The surface this antibody covers is a run of helices flanked by loops, where acidic and basic side chains mingle with hydrophobic ones. It belongs to a phage tail assembly protein from Azospirillum, and the sequence may be just one domain.

Target: MDNETQTQPDELVIELRKPVELTGKVYPELRLREPTCGEVAAAQKAGGGMVADIILVSLVSGVPKPAVEKIGYRDAKQAVDYLAGFM

Starting antibody Fv: VH: EVQLVESGGGLVQPGGSLRLSCAASGFSIRGRIMHWVRQAPGKGLEWVASIRAFFGSISYADSVKGRFTISADTSKNTAYLQMNSLRAEDTAVYYCARETKPRYDPEKNRYYRTIAYWGQGTLVTVSS VL: DIQMTQSPSSLSASVGDRVTITCRASQSFDDYVAWYQQKPGKAPKLLIYSDSNRQSGVPSRFSGSRSGTDFTLTISSLQPEDFATYYCQQSDFYPVTFGQGTKVEIK

Computed backbone of the complex, before any changes:
Amino acid sequence: MDNETQTQPDELVIELRKPVELTGKVYPELRLREPTCGEVAAAQKAGGGMVADIILVSLVSGVPKPAVEKIGYRDAKQAVDYLAGFM
Amino acid sequence: EVQLVESGGGLVQPGGSLRLSCAASGFSIRGRIMHWVRQAPGKGLEWVASIRAFFGSISYADSVKGRFTISADTSKNTAYLQMNSLRAEDTAVYYCARETKPRYDPEKNRYYRTIAYWGQGTLVTVSS
Amino acid sequence: DIQMTQSPSSLSASVGDRVTITCRASQSFDDYVAWYQQKPGKAPKLLIYSDSNRQSGVPSRFSGSRSGTDFTLTISSLQPEDFATYYCQQSDFYPVTFGQGTKVEIK
Repeated sequence: MDNETQTQPDELVIELRKPVELTGKVYPELRLREPTCGEVAAAQKAGGGMVADIILVSLVSGVPKPAVEKIGYRDAKQAVDYLAGFM
Repeated sequence: EVQLVESGGGLVQPGGSLRLSCAASGFSIRGRIMHWVRQAPGKGLEWVASIRAFFGSISYADSVKGRFTISADTSKNTAYLQMNSLRAEDTAVYYCARETKPRYDPEKNRYYRTIAYWGQGTLVTVSS
Repeated sequence: DIQMTQSPSSLSASVGDRVTITCRASQSFDDYVAWYQQKPGKAPKLLIYSDSNRQSGVPSRFSGSRSGTDFTLTISSLQPEDFATYYCQQSDFYPVTFGQGTKVEIK
């Protein structure tokens, strides 16, 4: 229900529909957890919208920002929705 | 109580401009996805644009790209639709709508969102 | 883009009838369909979300289901207040798309 707080899983593992490669390393998945206040602040300082989303996913997953930028939108949307559930 | 109230509709000539407002109450639009959806007389629903307020993620329907601009002012708790270069086919009732927060489906391990709240609509007529 | 094709475009029914409206997606997708009711001169009202869940305050006679790319809204026993136009909607892909609508009229 819109007005109810929902329980988030402690970790969300998203197996990417298309694994991402950066500098010879393959990232087949995202592993996400609740962000720290510092991570949220750093992402918001960098800008709004998709830029902040990409940075937050990168900080929380440990996947480099350039690799996160290559993730297909359907997978990225799921990551963003998980993280938004904490905020 | 959640309310969305659209305003700013009216009669305008082709090539003209209008700015629609969607005043929200009972919730903060900050972080929420707001939509504009239009309905031409006697026709079905057509999605126009979306914005995630404050964060600024924006999407448009192809039919309005380059002519319409969606925006939000979280301090006024209001979303806007600036409509430029209006055409006769833009004639419609314009609804403001809000999504729910993302909800988790543990069976599918997926999040979903739903457009759950709608305003009353504001009529835009584009006619010579 | 995902097109949502509703059938029938309109139907006539009597109070107490079982009514079935089908929405077919033009391609497979992982996300969910919502169903809306709209009465003349009014905004759409959410009935069903995530394929089969009723929104708060929606009577139990409304149900939704999914089989592959086919999504169904069923009204088990039509009531006078159910005469309206019904729309399905998907939002997994931008652009967000609605079915063209099904008008349910009094026979």

Every structure and outcome here is computed, and none has been tested by experiment. Numbering is sequential along each chain. Antibody residues are marked heavy or light, and all others are the target's.

The first trial pairs heavy F55Y and Y111W. Heavy Phe55, in CDR-H2, lies against Gly49, while heavy Tyr111, in CDR-H3, hydrogen-bonds to Gln8 and rests on Asp81 and Tyr82. The calculation strongly disfavors the pair, so the start stands. No reliable pose emerges; either larger side chain may crowd its site.

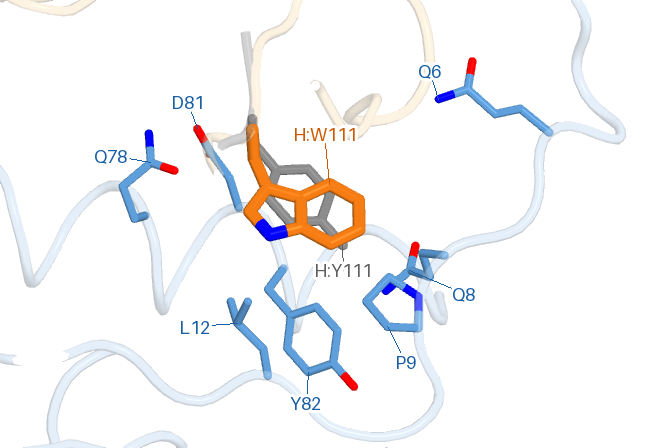
Heavy Y111W near Gln8, Asp81 and Tyr82, with the old side chain gray, the new one orange and the target blue. Throughout, dashed lines are the polar contacts of just the one model drawn; the text goes by what most predictions agree on, which may be fewer bonds.

Next come heavy G31Y, at a CDR-H1 glycine without steady contact, and heavy G56D, at one grazing Gly49. This ranks better and becomes the best design so far. Heavy Tyr31 reaches Met87, heavy Asp56 forms a backbone hydrogen bond with Gly49, and heavy Phe54 settles against Val40 and Gln44. The extra packing plausibly helps, though neither replacement is tested alone.

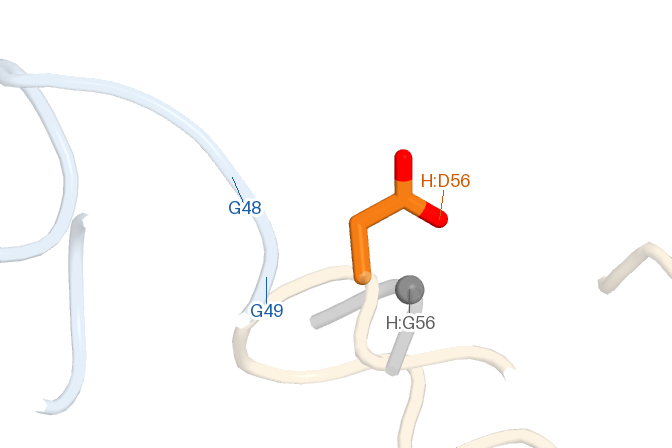
Heavy G56D beside Gly48 and Gly49.

The third trial combines heavy T100R, heavy Y104W and light S56P. Heavy Thr100 brushes Asn3 and Glu4, heavy Tyr104 touches Gln6, Pro9 and Leu12, and light Ser56 meets Met1. The design ranks worse and is dropped. The arginine only skims Glu4, the tryptophan keeps just Leu12 and the proline leaves Met1, suggesting a looser hold on the target's N-terminal stretch.

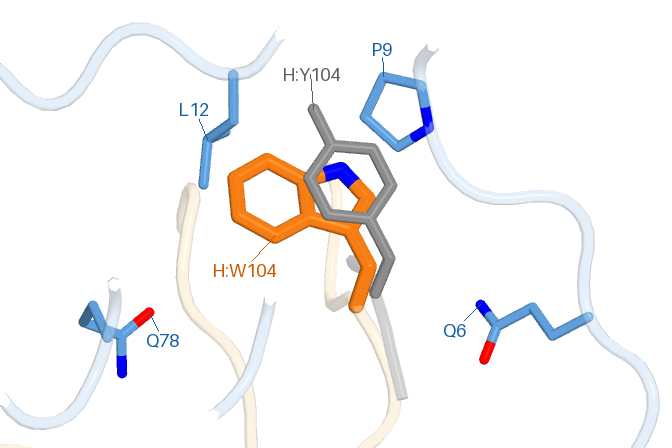
Heavy Y104W near Gln6, Pro9 and Leu12.

Heavy F54L shrinks the side chain lying against Val40, Gln44 and Met87. The result is expected to be a stronger binder and is carried forward. Leucine keeps Met87 and gains a backbone hydrogen bond to Gln44, while heavy Arg32 bonds to the Met87 backbone. A smaller hydrophobic group may let the neighboring loops seat more comfortably.

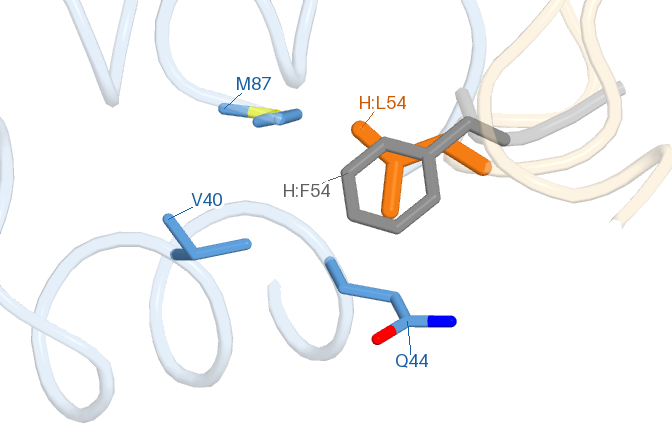
Heavy F54L among Val40, Gln44 and Met87.

Heavy D56L and R113Y replace an aspartate now only grazing Gly49 and an arginine salt-bridged to Asp81. By the model, this design is far less likely to bind, and it is discarded. The tyrosine hydrogen-bonds to Asp81, but the pose shifts and heavy Leu54 leaves Gln44 and Met87. The lost charge pair may have held the antibody in register.

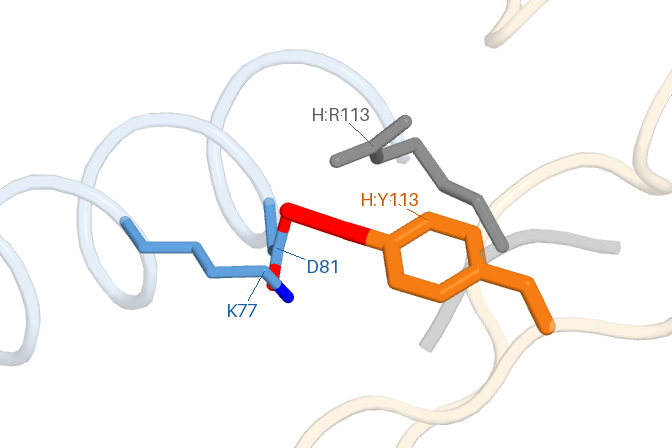
Heavy R113Y beside Lys77 and Asp81.

Another trial combines heavy L54F, at Gln44 and Met87, with heavy K101S and light D30F. Heavy Lys101 touches Glu4 and the Met87 backbone, and light Asp30 pairs with Arg17. It ranks far worse than the best design so far. Serine bonds to Glu4 and both phenylalanines find packing, but the Arg17 salt bridge and bonds to the Met87 backbone vanish. Those losses may add to the cost of undoing the leucine.

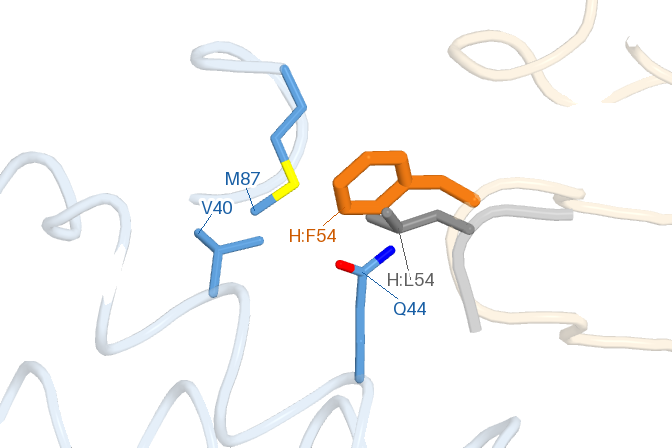
Heavy L54F with Val40, Gln44 and Met87.

Heavy F55L and Y104L swap two rings for leucines. Heavy Phe55 covers Ala43, Gln44, Ala52, Asp53 and Leu56, and heavy Tyr104 touches Gln6, Pro9 and Leu12. The calculation disfavors this, and both rings stay. Heavy Leu55 misses Ala43 and Leu56, and heavy Leu104 retains only Pro9, so leucine probably covers too little at one or both sites.

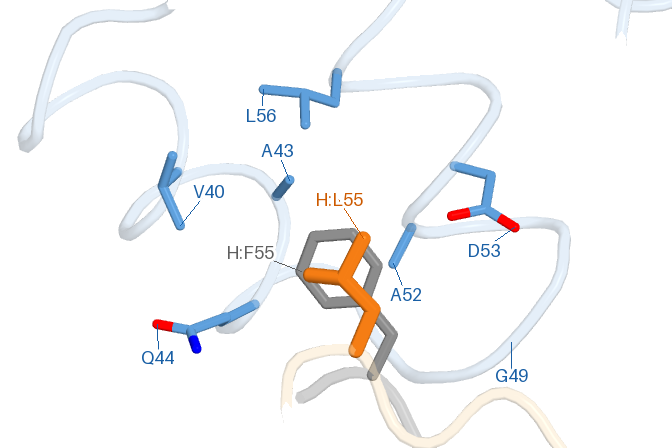
Heavy F55L near Ala43, Gln44, Ala52, Asp53 and Leu56.

Light F93Q puts a polar side chain in CDR-L3, where a ring leans on Arg74. The ranking is essentially unchanged, and phenylalanine stays. Glutamine merely brushes Lys77, which suggests the Arg74 contact contributes little in this design.

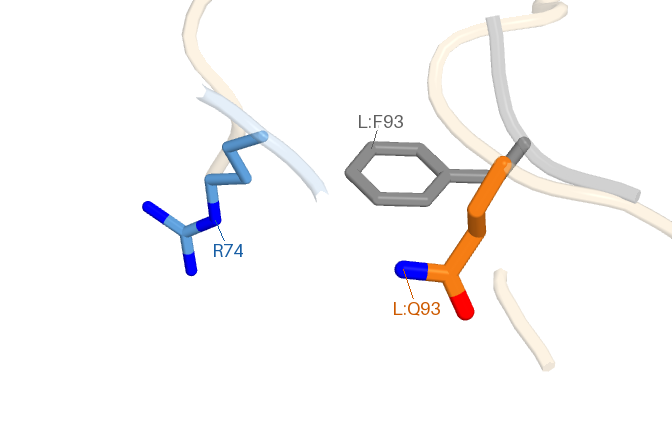
Light F93Q beside Arg74.

Heavy T100P, light S91Y and light P95I come together. The threonine grazes Glu4, and neither light residue has a steady contact. The trio is favored by the calculation and becomes the best design so far. Heavy Pro100 rests on Asp2, light Tyr91 skims Lys77 and light Ile95 makes no lasting contact. Elsewhere, heavy Pro102 gains a backbone bond to Gln6, heavy Leu54 reaches Val40, and light Phe93 moves from Arg74 to Met50. The benefit may come from reshaped loops, with no single replacement clearly responsible.

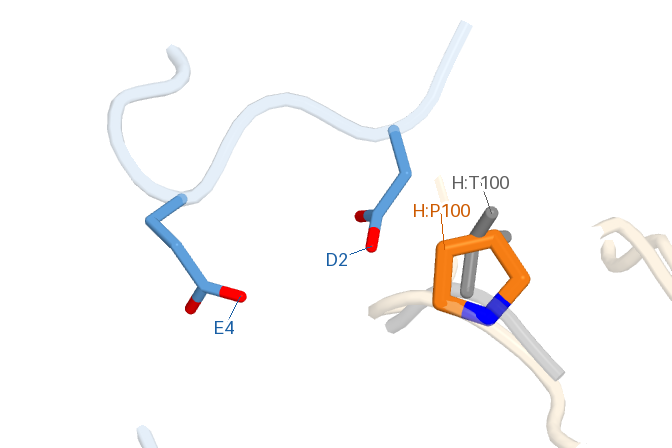
Heavy T100P near Asp2 and Glu4.

Heavy D56N and light Y91I alter residues that just reach Gly49 and Lys77, respectively. The design ranks about level and is not adopted. Asparagine still grazes Gly49 and isoleucine has no steady partner, so neither the charge nor the ring appears essential.

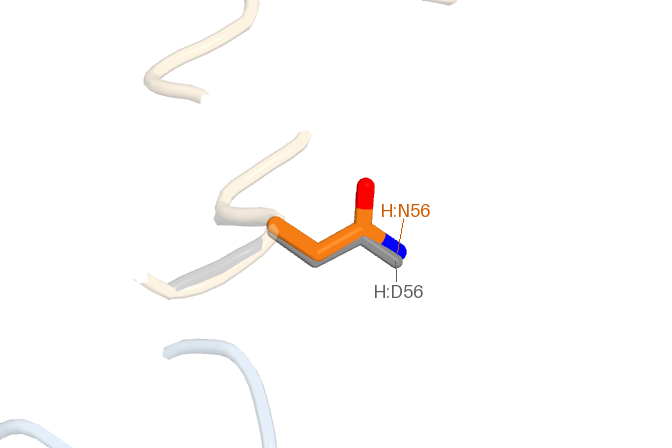
Heavy D56N, with no target residue close enough to draw.

Light Q55N shortens a CDR-L2 residue without steady target contact. The calculation is indifferent, so glutamine remains. Asparagine finds no partner either, which probably explains the tie.

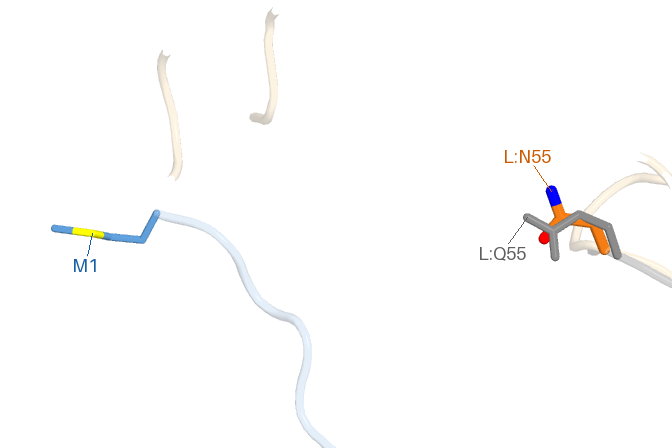
Light Q55N with Met1.

Heavy P102K and light D31Q follow. The proline sits on Asp81 and Ala84 with its backbone bonded to Gln6, and the aspartate pairs with Lys77. A much weaker binder is expected, and the pair is dropped. The lysine's backbone bonds to Glu4 instead, glutamine loses Lys77, and heavy Arg110 leaves Gln78. A rearranged CDR-H3 and a missing salt bridge could both contribute.

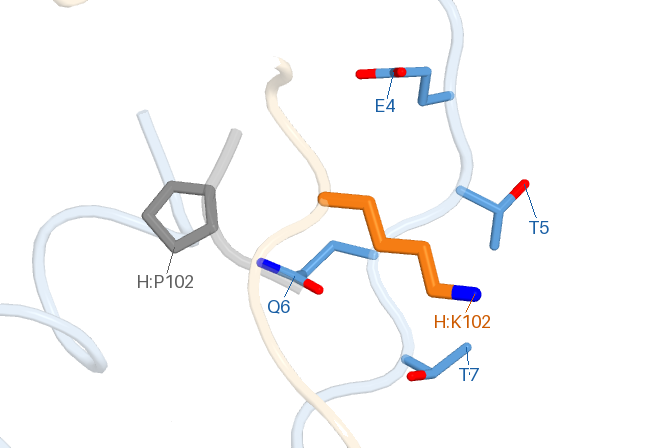
Heavy P102K near Glu4 and Gln6, with the old binder laid onto the new pose.

Heavy F55L returns with light Y91F and F93L. Heavy Phe55 spans the patch from Ala43 to Leu56, light Tyr91 skims Lys77, and light Phe93 touches Met50, Tyr73, Ala76, Lys77 and Val80. This ranks far worse, leaving the best design so far intact. Light Phe91 still skims Lys77, but heavy Leu55 holds only Gly49 and Ala52, and light Leu93 loses Met50 and Val80. Thinner hydrophobic packing is the likely cost.

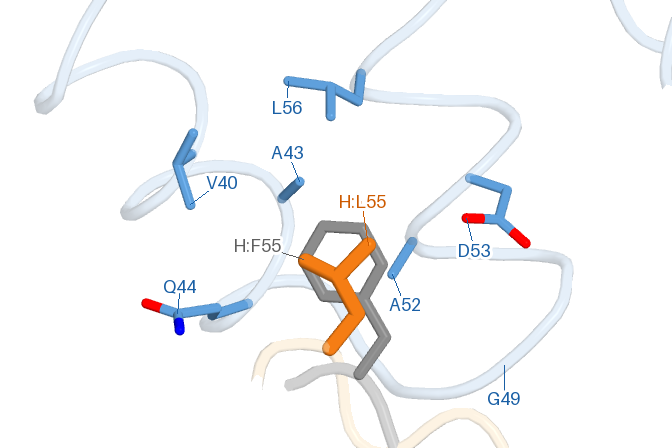
Heavy F55L with Ala43, Gly49, Ala52 and Leu56.

The next trial makes heavy Y31A, S57L and K101S. The tyrosine rests on Met87, the serine brushes Gly49 and Asp53, and the lysine lightly touches Glu4, Gly85 and Met87. The model finds binding less likely, so none is kept. Alanine still meets Met87, leucine rests on Gly49 and the new serine grazes Glu4. Heavy Arg30 and Leu54 both lose hydrogen bonds to Gln44, which may explain the decline.

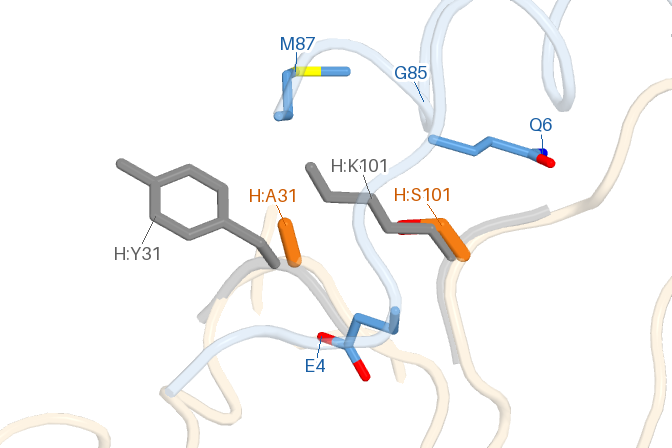
Heavy K101S and Y31A near Glu4, Gly85 and Met87.

Heavy R32P, L54Y and P102R all change engaged residues: the arginine holds Glu4 and Met87, the leucine Val40, Gln44 and Met87, and the proline Gln6, Asp81 and Ala84. The combination is disfavored and set aside. Heavy Pro32 has no steady contact, heavy Tyr54 packs without the Gln44 bond, and heavy Arg102 turns to Asn3. New contacts there apparently cannot repay the losses.

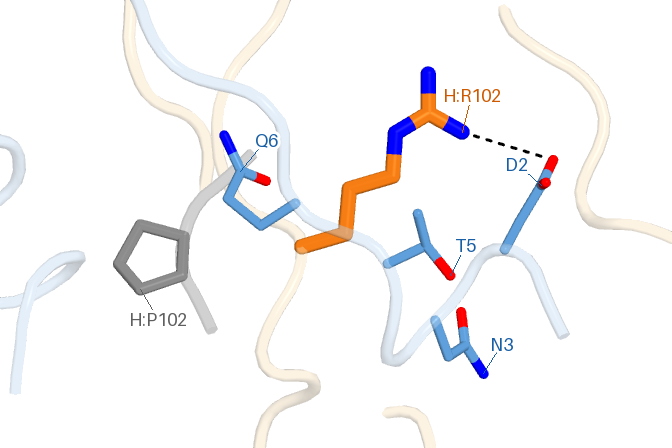
Heavy P102R near Asn3 and Gln6, with the old binder laid onto the new pose.

Heavy S57E and light Y94F both border Asp53, which the serine grazes and the tyrosine hydrogen-bonds. The ranking hardly moves, and neither is retained. Glutamate rests on Gly49 but brings like charge near Asp53, and phenylalanine loses the hydrogen bond. A salt bridge from heavy Arg52 to Asp53 may compensate.

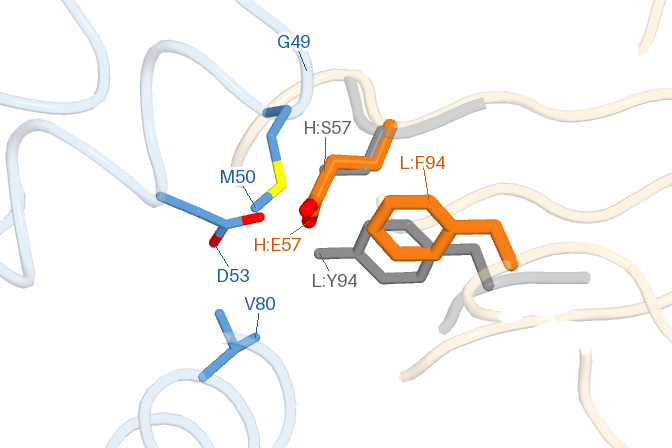
Heavy S57E and light Y94F around Gly49, Met50 and Asp53.

Heavy R103M, heavy R113N and light D30G each remove a charge. Heavy Arg103 only brushes Gln6, while heavy Arg113 pairs with Asp81 and light Asp30 with Arg17. The calculation heavily disfavors the set, and it is dropped. Methionine meets Asn3 and asparagine bonds to Lys77, but both salt bridges disappear, along with light Asp31's to Lys77. Lost charge pairing is the likeliest cause.

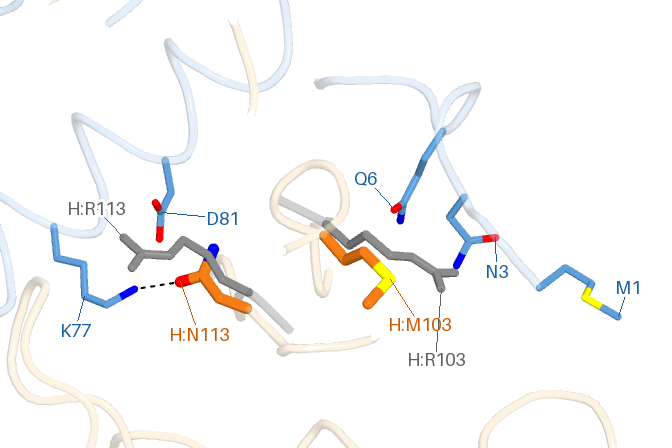
Heavy R113N and R103M with Asn3, Gln6, Lys77 and Asp81.

Heavy R110Q neutralizes a residue that lies on Gln78, close to the like-charged Arg17. The design ranks about the same, and arginine stays. Glutamine preserves the Gln78 contact, so the repulsion it removes was probably mild.

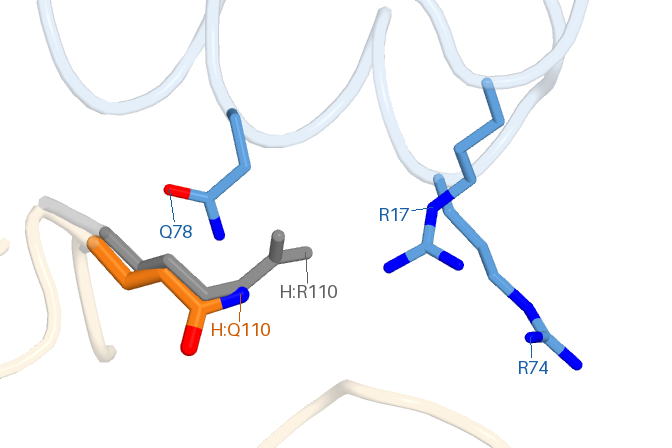
Heavy R110Q near Arg17 and Gln78.

The best design overall comes from the ninth trial and carries heavy G31Y, F54L, G56D and T100P with light S91Y and P95I. It ranks far better than the start, and its predicted interface is confident.

Final design: VH: EVQLVESGGGLVQPGGSLRLSCAASGFSIRYRIMHWVRQAPGKGLEWVASIRALFDSISYADSVKGRFTISADTSKNTAYLQMNSLRAEDTAVYYCAREPKPRYDPEKNRYYRTIAYWGQGTLVTVSS VL: DIQMTQSPSSLSASVGDRVTITCRASQSFDDYVAWYQQKPGKAPKLLIYSDSNRQSGVPSRFSGSRSGTDFTLTISSLQPEDFATYYCQQYDFYIVTFGQGTKVEIK

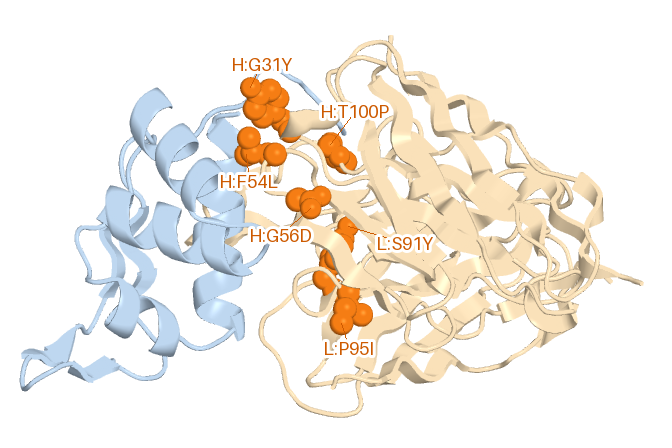
The final complex, with the target pale blue, the binder pale orange and side chains that differ from the start as orange spheres.

For this target, the predictions favor well-fitted hydrophobic packing framed by complementary charges. The clearest preference, from a lone replacement, is leucine over phenylalanine at heavy 54, beside Val40, Gln44 and Met87. The others are inferred from combined changes. They point to phenylalanine at heavy 55 over Ala43, Ala52 and Leu56, and tyrosines at heavy 31 on Met87, heavy 104 on Pro9 and heavy 111 between Gln8 and Tyr82. Prolines at heavy 100 and 102 suit the modelled CDR-H3. Light Phe93 covers Met50 and Val80 in the final pose, although glutamine was tolerated there earlier.

Among charges, the predictions favor arginine at heavy 113 for Asp81 and at heavy 32 for Glu4, with aspartates at light 30 and 31 for Arg17 and Lys77. Modest changes at heavy 56 and 110 and light 55 and 91 make little difference. The moves to avoid are those that recur in poorly ranked designs: breaking these salt bridges, resizing the rings at heavy 55 and 104, and putting a long basic side chain in place of heavy Pro102.